# Mutating a minibinder against a histidine phosphatase family protein

The target is a histidine phosphatase family protein from unclassified Desulfobacteraceae.

Target sequence: MNTDVRVQEEMEIVIYRHAEPMVSGNEIISGHDFPSWVLRYNDSGIIKIEPRMKKEKIVLTSNLKRSMETGKLIGEKIIPNSIFCEAEVPLVQFPAIKMRAKFWMALSRFLWLFGLKKKCESFKDAKQRVIQIIENIESHLLENQRVVIVGHGFINRLIKKKLIHRGWSLSQVEDGNKFLGKMTFRTEQPLTSF

Starting binder: HLLTYKEVFERALTLFTTVILAMDRIDELRDRGGGGDDKKEIAANAKIAAAAEKAFKALIRAYKKQLKDLGLDPPDLIDRLDFNDELVTDVAHN

Predicted structure:
């Protein structure tokens, strides 16, 4: 029985999106109120969810409340780190037209991707932070063959693209980009080739 | 004949806003039940959103080089602004 098989096939990265926040993107707001809505959203915990048997020993989270609270649902211990935070959007005061906050958020993200960075990190900076995220994940993989993360919608998509580019296989997707959606990445490379 | 960056941005913004407004209307109609004549209006707005999304992606692809020269990544723009699953679902289900 050769341990090389376990080294070659057992490294996993599991990435969750946080659970549903108490402050909802379905709230109808004036575009004038978008900045205050974002502050309320960022301060929000998650909706009440029945406690369950925790599947994981350790979960990496961002330091945002919604990520940490989700991590406590999934794991026995959380390790918060701000490198896993969502990419901020510019706090634009849009016209006083009412629509769902999630669509104002989408418009702010659009402007951000085209270069608007009103006191928030740029898209270029967010991509650089993903490199730091992957380095952090790799450092945990030196000690464990499985790393579990609760991140955020947009930053998780950047992590996904970078992991695939670096040779990780996206082996499982549960619930896509929905709240509590889960991606599992596996590598067939030997541990020593990290 | 090439559009300037400002012209590309303004057209992209118009198309993106068209998708957003159509999707917001769909959500409003579904919140009140989505039946009867609302069903036809939902379908009409879905068609508007799909056409605008297609035009948006085509615009970004057509100006790939110009956007890259400004430090943007057209595949990222398309992937990050994909209305079917990644951007709008992310925002919608916050």

Every structure and outcome here is computed, and none has been confirmed by experiment.

## 1. I20V and V91M

The binder's Ile20, in helix 1, rests on the target's Met99, Phe103, Ala106 and Leu107. Its Val91, in helix 3, meets target Lys102, Met105 and Ala106. With I20V and V91M, is predicted binding stronger or weaker?

Neither; it is about equal, and the starting design remains the incumbent, the best so far. Val20 loses Ala106, and Met91 finds no lasting partner. These lost contacts apparently matter little here.

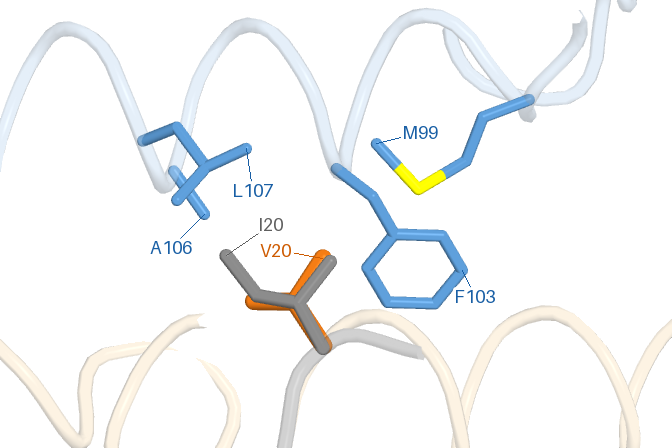
I20V near target Met99, Phe103, Ala106 and Leu107, with the old side chain gray, the new one orange and target residues blue. Each close-up shows one of several predicted models, with close polar atoms joined by dashes; the text follows the consensus of the predictions, so the two can differ.

## 2. F9M and T89M

Binder Phe9, in helix 1, lies against target Phe110, Leu111 and Phe114, while Thr89, in helix 3, touches target Asn177. Would F9M and T89M likely compromise the binder's hold?

Yes, the predicted hold is far weaker, so both are dropped. Met9 keeps only Phe114, Met89 has no stable contact, and binder Arg80 leaves target Leu113. A flexible chain may cover this hydrophobic patch less well than a ring, though either mutation could be responsible.

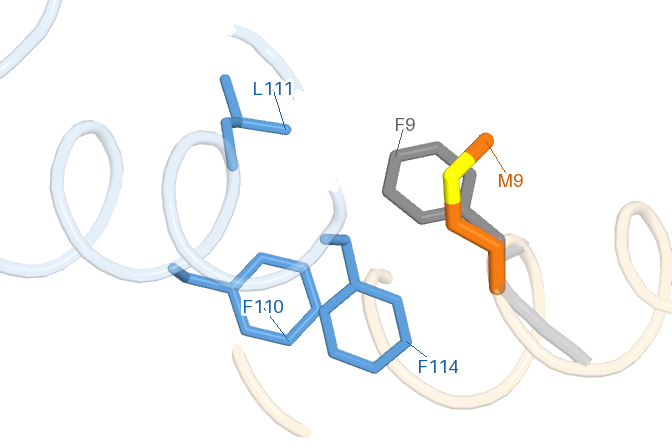
F9M beside target Phe110, Leu111 and Phe114.

## 3. L21F

Leu21, in the binder's helix 1, only grazes target Met99. Is the L21F mutant predicted to improve on the incumbent?

No, it is roughly equal and is not kept. Phe21 does settle against Met99, but this contact probably lies too near the rim to add much.

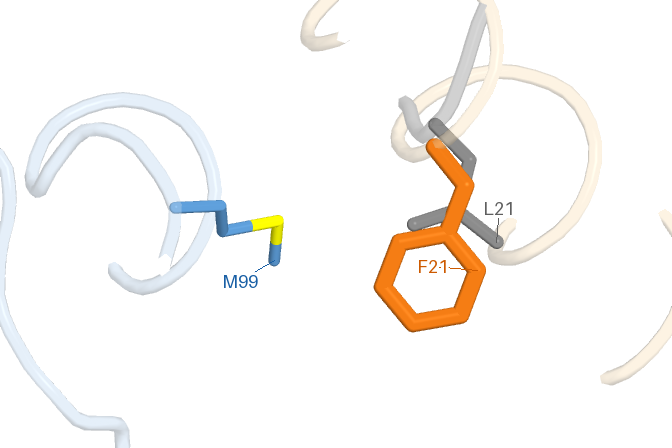
L21F beside target Met99.

## 4. D31M

Binder Asp31, in helix 1, forms a salt bridge with Arg100 on a target strand. Is the binder expected to bind better with D31M?

No, about the same, and Asp31 stays. Uncharged Met31 only brushes Arg100. The bridge may be dispensable because binder Asp24 also pairs with that arginine.

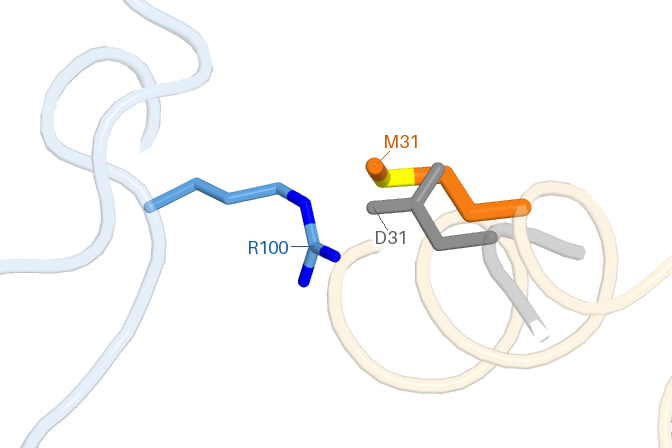
D31M beside target Arg100.

## 5. F16L and V91L

Binder Phe16, in helix 1, covers target Ala106, Leu107 and Phe110. Binder Val91 sits by target Lys102, Met105 and Ala106. Do F16L and V91L disrupt the modelled association?

No, they promote it, and this mutant becomes the incumbent. The binder shifts: Leu16 keeps Leu107 and Phe110, while Leu91 now meets Ala106, Arg109 and Phe110. Binder Val8 and Arg80 gain target Phe114 and Phe123 respectively, although other contacts lapse, including binder Asp76's salt bridge to target Lys161. The leucines may fit better together around Phe110, but neither can take the credit alone.

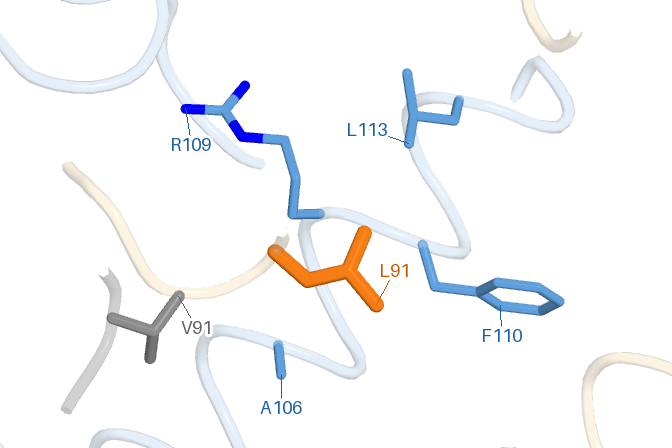
V91L near target Ala106, Arg109, Phe110 and Leu113, with the old binder laid onto the new pose.

## 6. L16V

The incumbent's Leu16 touches target Leu107 and Phe110. How does L16V affect predicted recognition of the target?

Recognition suffers, so Leu16 stays. Val16 retains Phe110 but loses Leu107, and binder Leu81's new contact with target Phe114 does not make up for it. Valine is probably too short here, and it also favors helices less than leucine does.

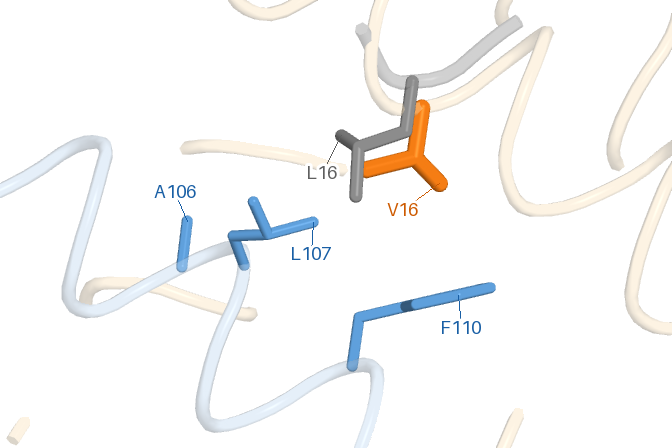
L16V near target Ala106, Leu107 and Phe110.

## 7. L91F

Binder Leu91 nestles against target Ala106, Arg109 and Phe110. Which word fits the L91F mutant's predicted binding, stronger or weaker?

Weaker, and the mutation is discarded. Phe91 keeps those partners and adds Leu113, while binder Thr89 regains target Asn177. The contacts do not explain the decline, though a rigid ring may fit less comfortably than leucine.

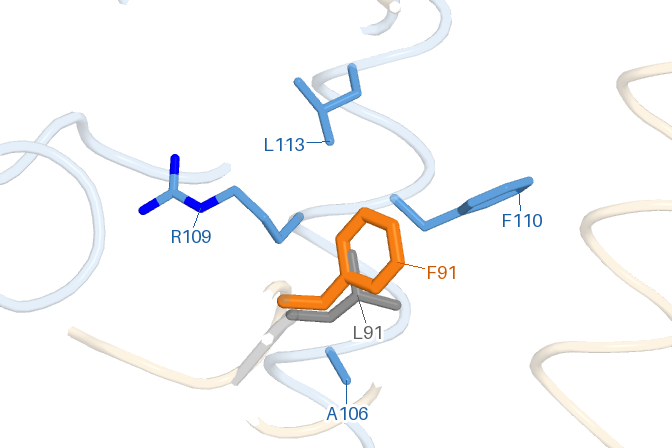
L91F among target Ala106, Arg109, Phe110 and Leu113.

## 8. L16F and L77F

Binder Leu16 rests on target Leu107 and Phe110, and Leu77, in helix 3, on target Leu113 and Phe114. Would L16F and L77F likely loosen the hold?

Probably not; the computed hold is about the same, and the incumbent stands. Phe16 recovers Ala106 and Phe77 adds Phe123. However, binder Val8 loses target Phe114, and binder Arg80 approaches the like-charged target Arg157, so gains and losses may cancel.

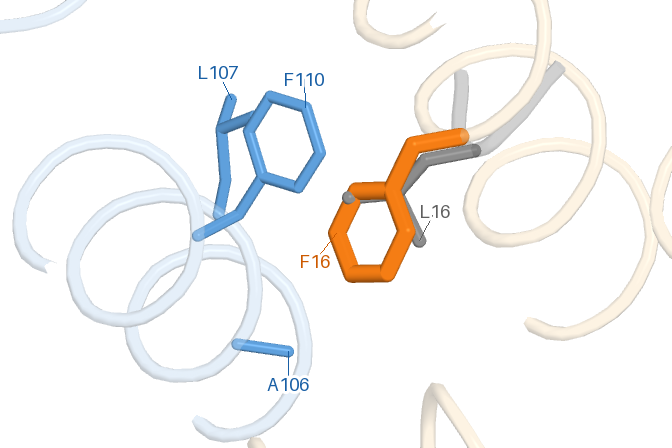
L16F near target Ala106, Leu107 and Phe110.

## 9. L81W

In the incumbent, Leu81 of helix 3 touches target Phe154. Is L81W a predicted improvement?

No, the two are roughly equal, and Leu81 stays. Trp81 leans on Phe114 instead, and binder Asp82 gains a salt bridge with target Lys161. Trading one aromatic partner for another seems to bring little.

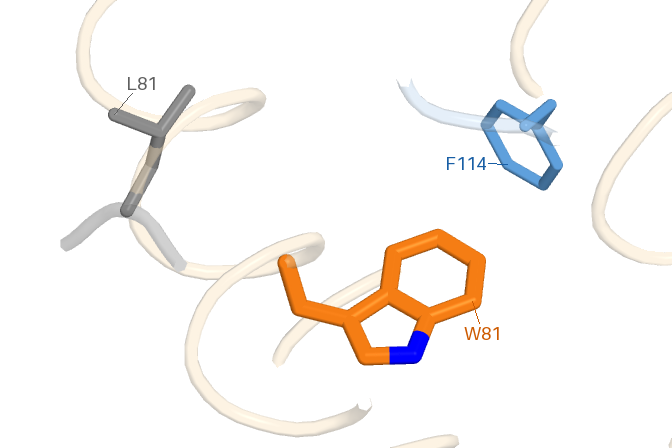
L81W beside target Phe114, with the old binder laid onto the new pose.

## 10. L77F

Binder Leu77 lies on target Leu113 and Phe114. Does L77F alone give better predicted binding?

No, about the same, and it is not kept. Phe77 has the same partners, while binder Arg80 gains target Phe154 but nears the positive Arg157. Together with mutant 8, this suggests that leucine and phenylalanine serve about equally at both 77 and 16.

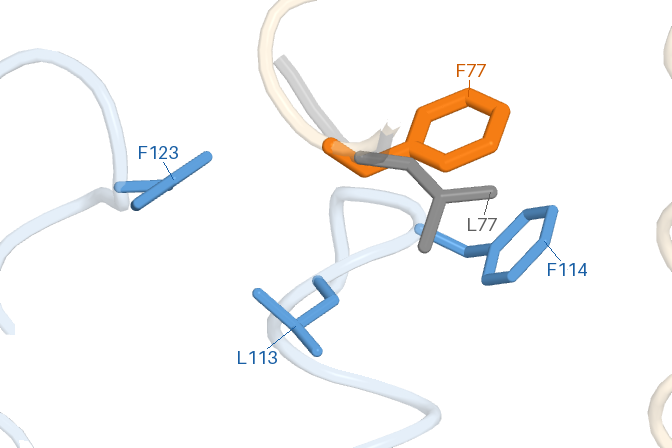
L77F near target Leu113, Phe114 and Phe123.

## 11. M23L and A92Y

Binder Met23, in helix 1, contacts target Phe103, and Ala92, in helix 3, contacts target Met105. Are M23L and A92Y predicted to disrupt association?

Yes, association weakens, and both are dropped. Leu23 keeps Phe103. Tyr92 touches Gly25, Lys102 and Met105 and hydrogen-bonds to the Gly25 backbone. These contacts do not account for the loss, which cannot be assigned to either mutation.

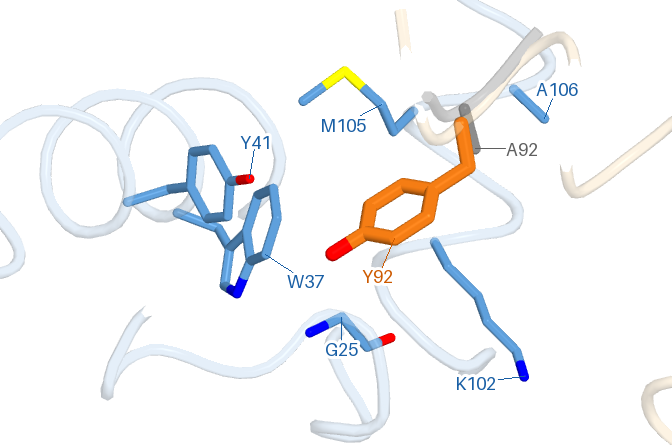
A92Y near target Gly25, Trp37, Tyr41, Lys102, Met105 and Ala106.

## 12. L21M and L91E

Binder Leu21 now has no consistent target partner, whereas Leu91 sits against target Ala106, Arg109 and Phe110. What do L21M and L91E do to modelled recognition?

It suffers badly, and the incumbent stands. Neither new residue holds a contact, and the binder shifts. Its Val8 leaves target Phe114, and its Asp90 loses a salt bridge to target Arg157. A charge is plausibly costly in Leu91's largely hydrophobic site, even with Arg109 nearby, although L91E is not tested alone.

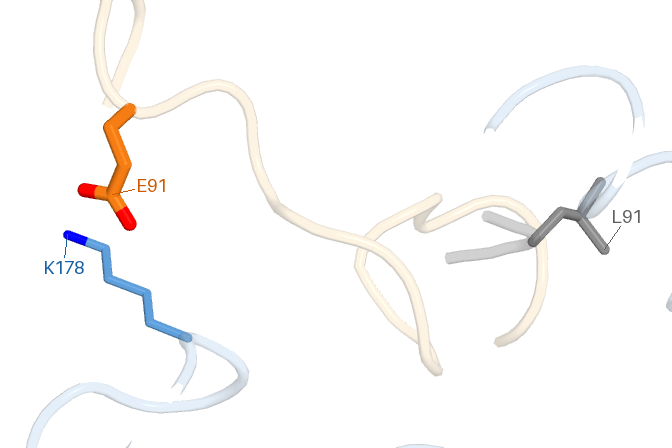
L91E and target Lys178, with the old binder laid onto the new pose.

## 13. D79R and D90W

In the binder's helix 3, Asp79 forms salt bridges with target Lys127 and Lys161, and Asp90 lies against and pairs with target Arg157. With D79R and D90W, is predicted binding stronger or weaker?

Far weaker, so both aspartates stay. Arg79 finds no settled partner, Trp90 rests on Phe154 and Arg157 without a salt bridge, and binder Val8 loses target Phe114. This positive patch probably needs acidic partners, though the share of each mutation is unknown.

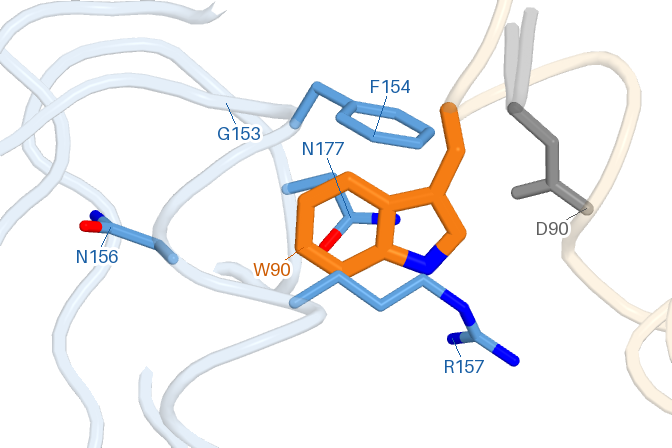
D90W near target Gly153, Phe154, Asn156, Arg157 and Asn177.

## 14. N94P

Asn94, the binder's last residue, makes backbone hydrogen bonds to target Arg17 and His18. Would N94P likely compromise the hold?

Yes, the predicted hold weakens, and Asn94 stays. Pro94 keeps those bonds and adds both packing and a backbone hydrogen bond with Tyr41. The contacts offer no explanation, but proline may constrain the tail unfavorably.

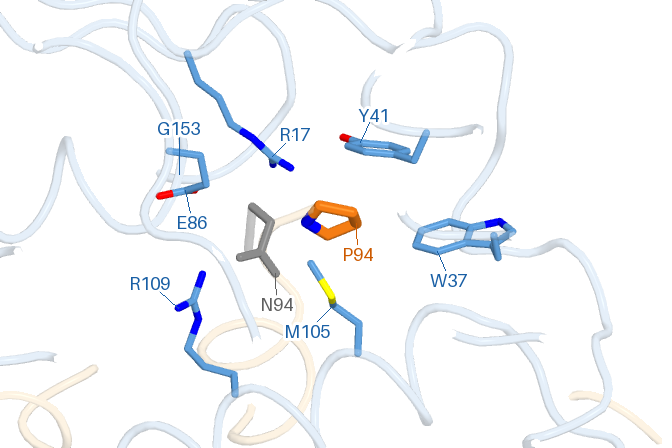
N94P near target Arg17, Trp37, Tyr41, Met105 and Arg109.

## 15. N84Q

Binder Asn84, in helix 3, makes no sustained contact with the target. Is the N84Q mutant predicted to improve on the incumbent?

Yes, and it becomes the new incumbent. Gln84 hydrogen-bonds to the backbone of target Phe110 and lies against Phe110, Leu113 and Phe114, although binder Ile20 loses target Leu107. The extra methylene probably brings the amide within reach of the backbone while covering hydrophobic surface.

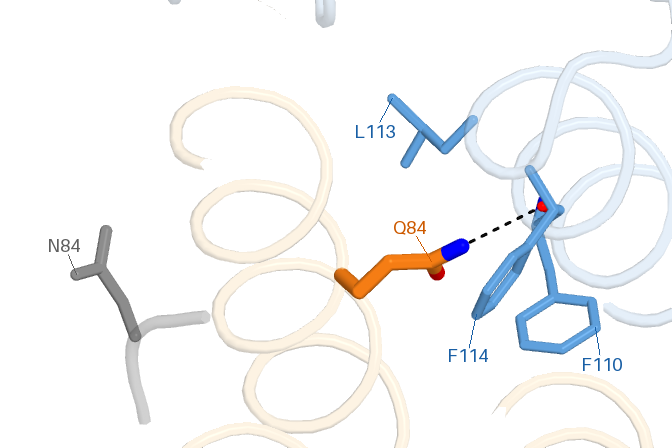
N84Q beside target Phe110, Leu113 and Phe114, with the old binder laid onto the new pose.

## 16. M23W

Binder Met23 rests on target Phe103. Is binding expected to be better with M23W?

No, about the same, and Met23 stays. Trp23 likewise touches just Phe103. Binder Ile20 regains target Leu107 and Asn94 meets target Lys102, but Leu91 loses target Ala106. The larger ring seems to find no useful extra surface.

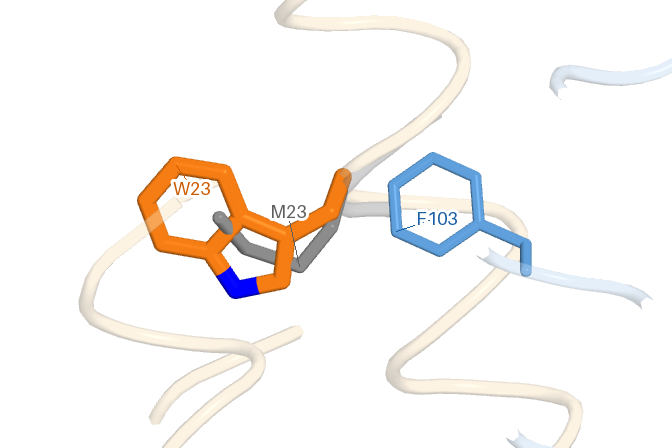
M23W beside target Phe103.

## 17. L87Q

Binder Leu87, in helix 3, contacts target Ala106, Arg109 and Phe110. Does L87Q disrupt the predicted association?

No, association is essentially unaffected, and the mutation is not kept. Gln87 retains only Arg109, while binder Asp76 gains target Phe123. Other binder residues around Phe110 may cushion the loss.

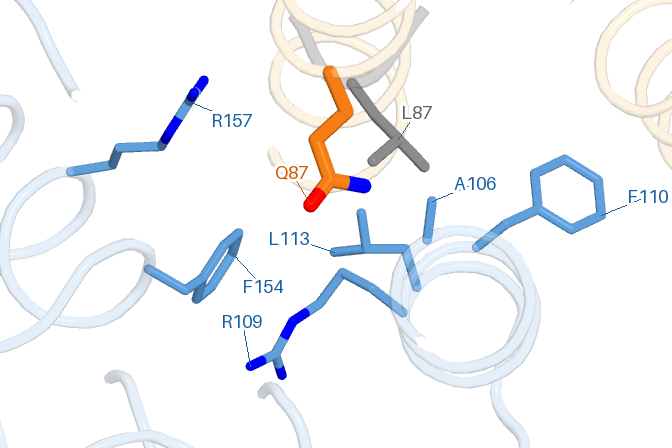
L87Q near target Ala106, Arg109, Phe110, Leu113, Phe154 and Arg157.

## What the target wants from a binder

The best design is mutant 15, which carries F16L, V91L and N84Q. It is predicted to bind far better than the start, with a confidently modelled interface.

Final binder: HLLTYKEVFERALTLLTTVILAMDRIDELRDRGGGGDDKKEIAANAKIAAAAEKAFKALIRAYKKQLKDLGLDPPDLIDRLDFQDELVTDLAHN

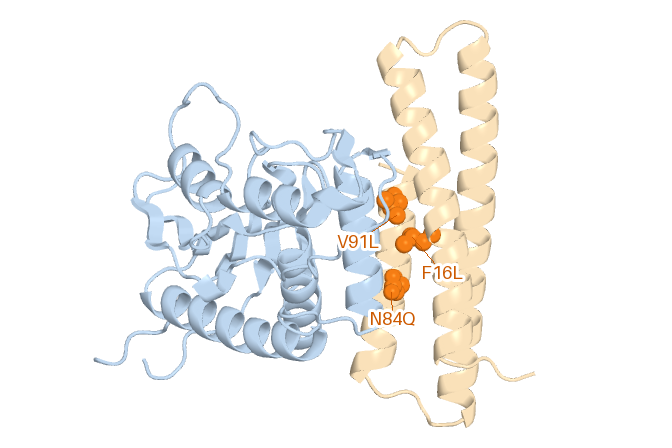
The final complex, with the target pale blue, the binder pale orange and side chains that differ from the start as orange spheres.

The predictions favor close hydrophobic cover of the target helix bearing Phe103, Leu107, Phe110, Leu113 and Phe114. On the binder, that means keeping the ring of Phe9, leucine or phenylalanine at 16 and 77, and leucine at 91. Glutamine at 84 adds a backbone hydrogen bond amid this packing and is the only mutation to bring a predicted gain on its own.

The models also favor keeping binder Asp79 and Asp90 opposite target Lys127, Lys161 and Arg157, with binder Phe83 packed beside them on target Phe123, Phe154 and Leu158. Binder Asp24 and Asp27 meet target Arg100 and Lys102, although neither they nor Phe83 are varied here. Binder positions 21, 31, 81 and 87 tolerate the single substitutions tried.

The predictions disfavor valine at 16, phenylalanine at 91 and proline at 94. They also warn against the pairs that replace Phe9, put glutamate at 91, remove both Asp79 and Asp90, or combine Leu23 with Tyr92. A larger side chain that merely touches more of the target is no assurance of better predicted binding.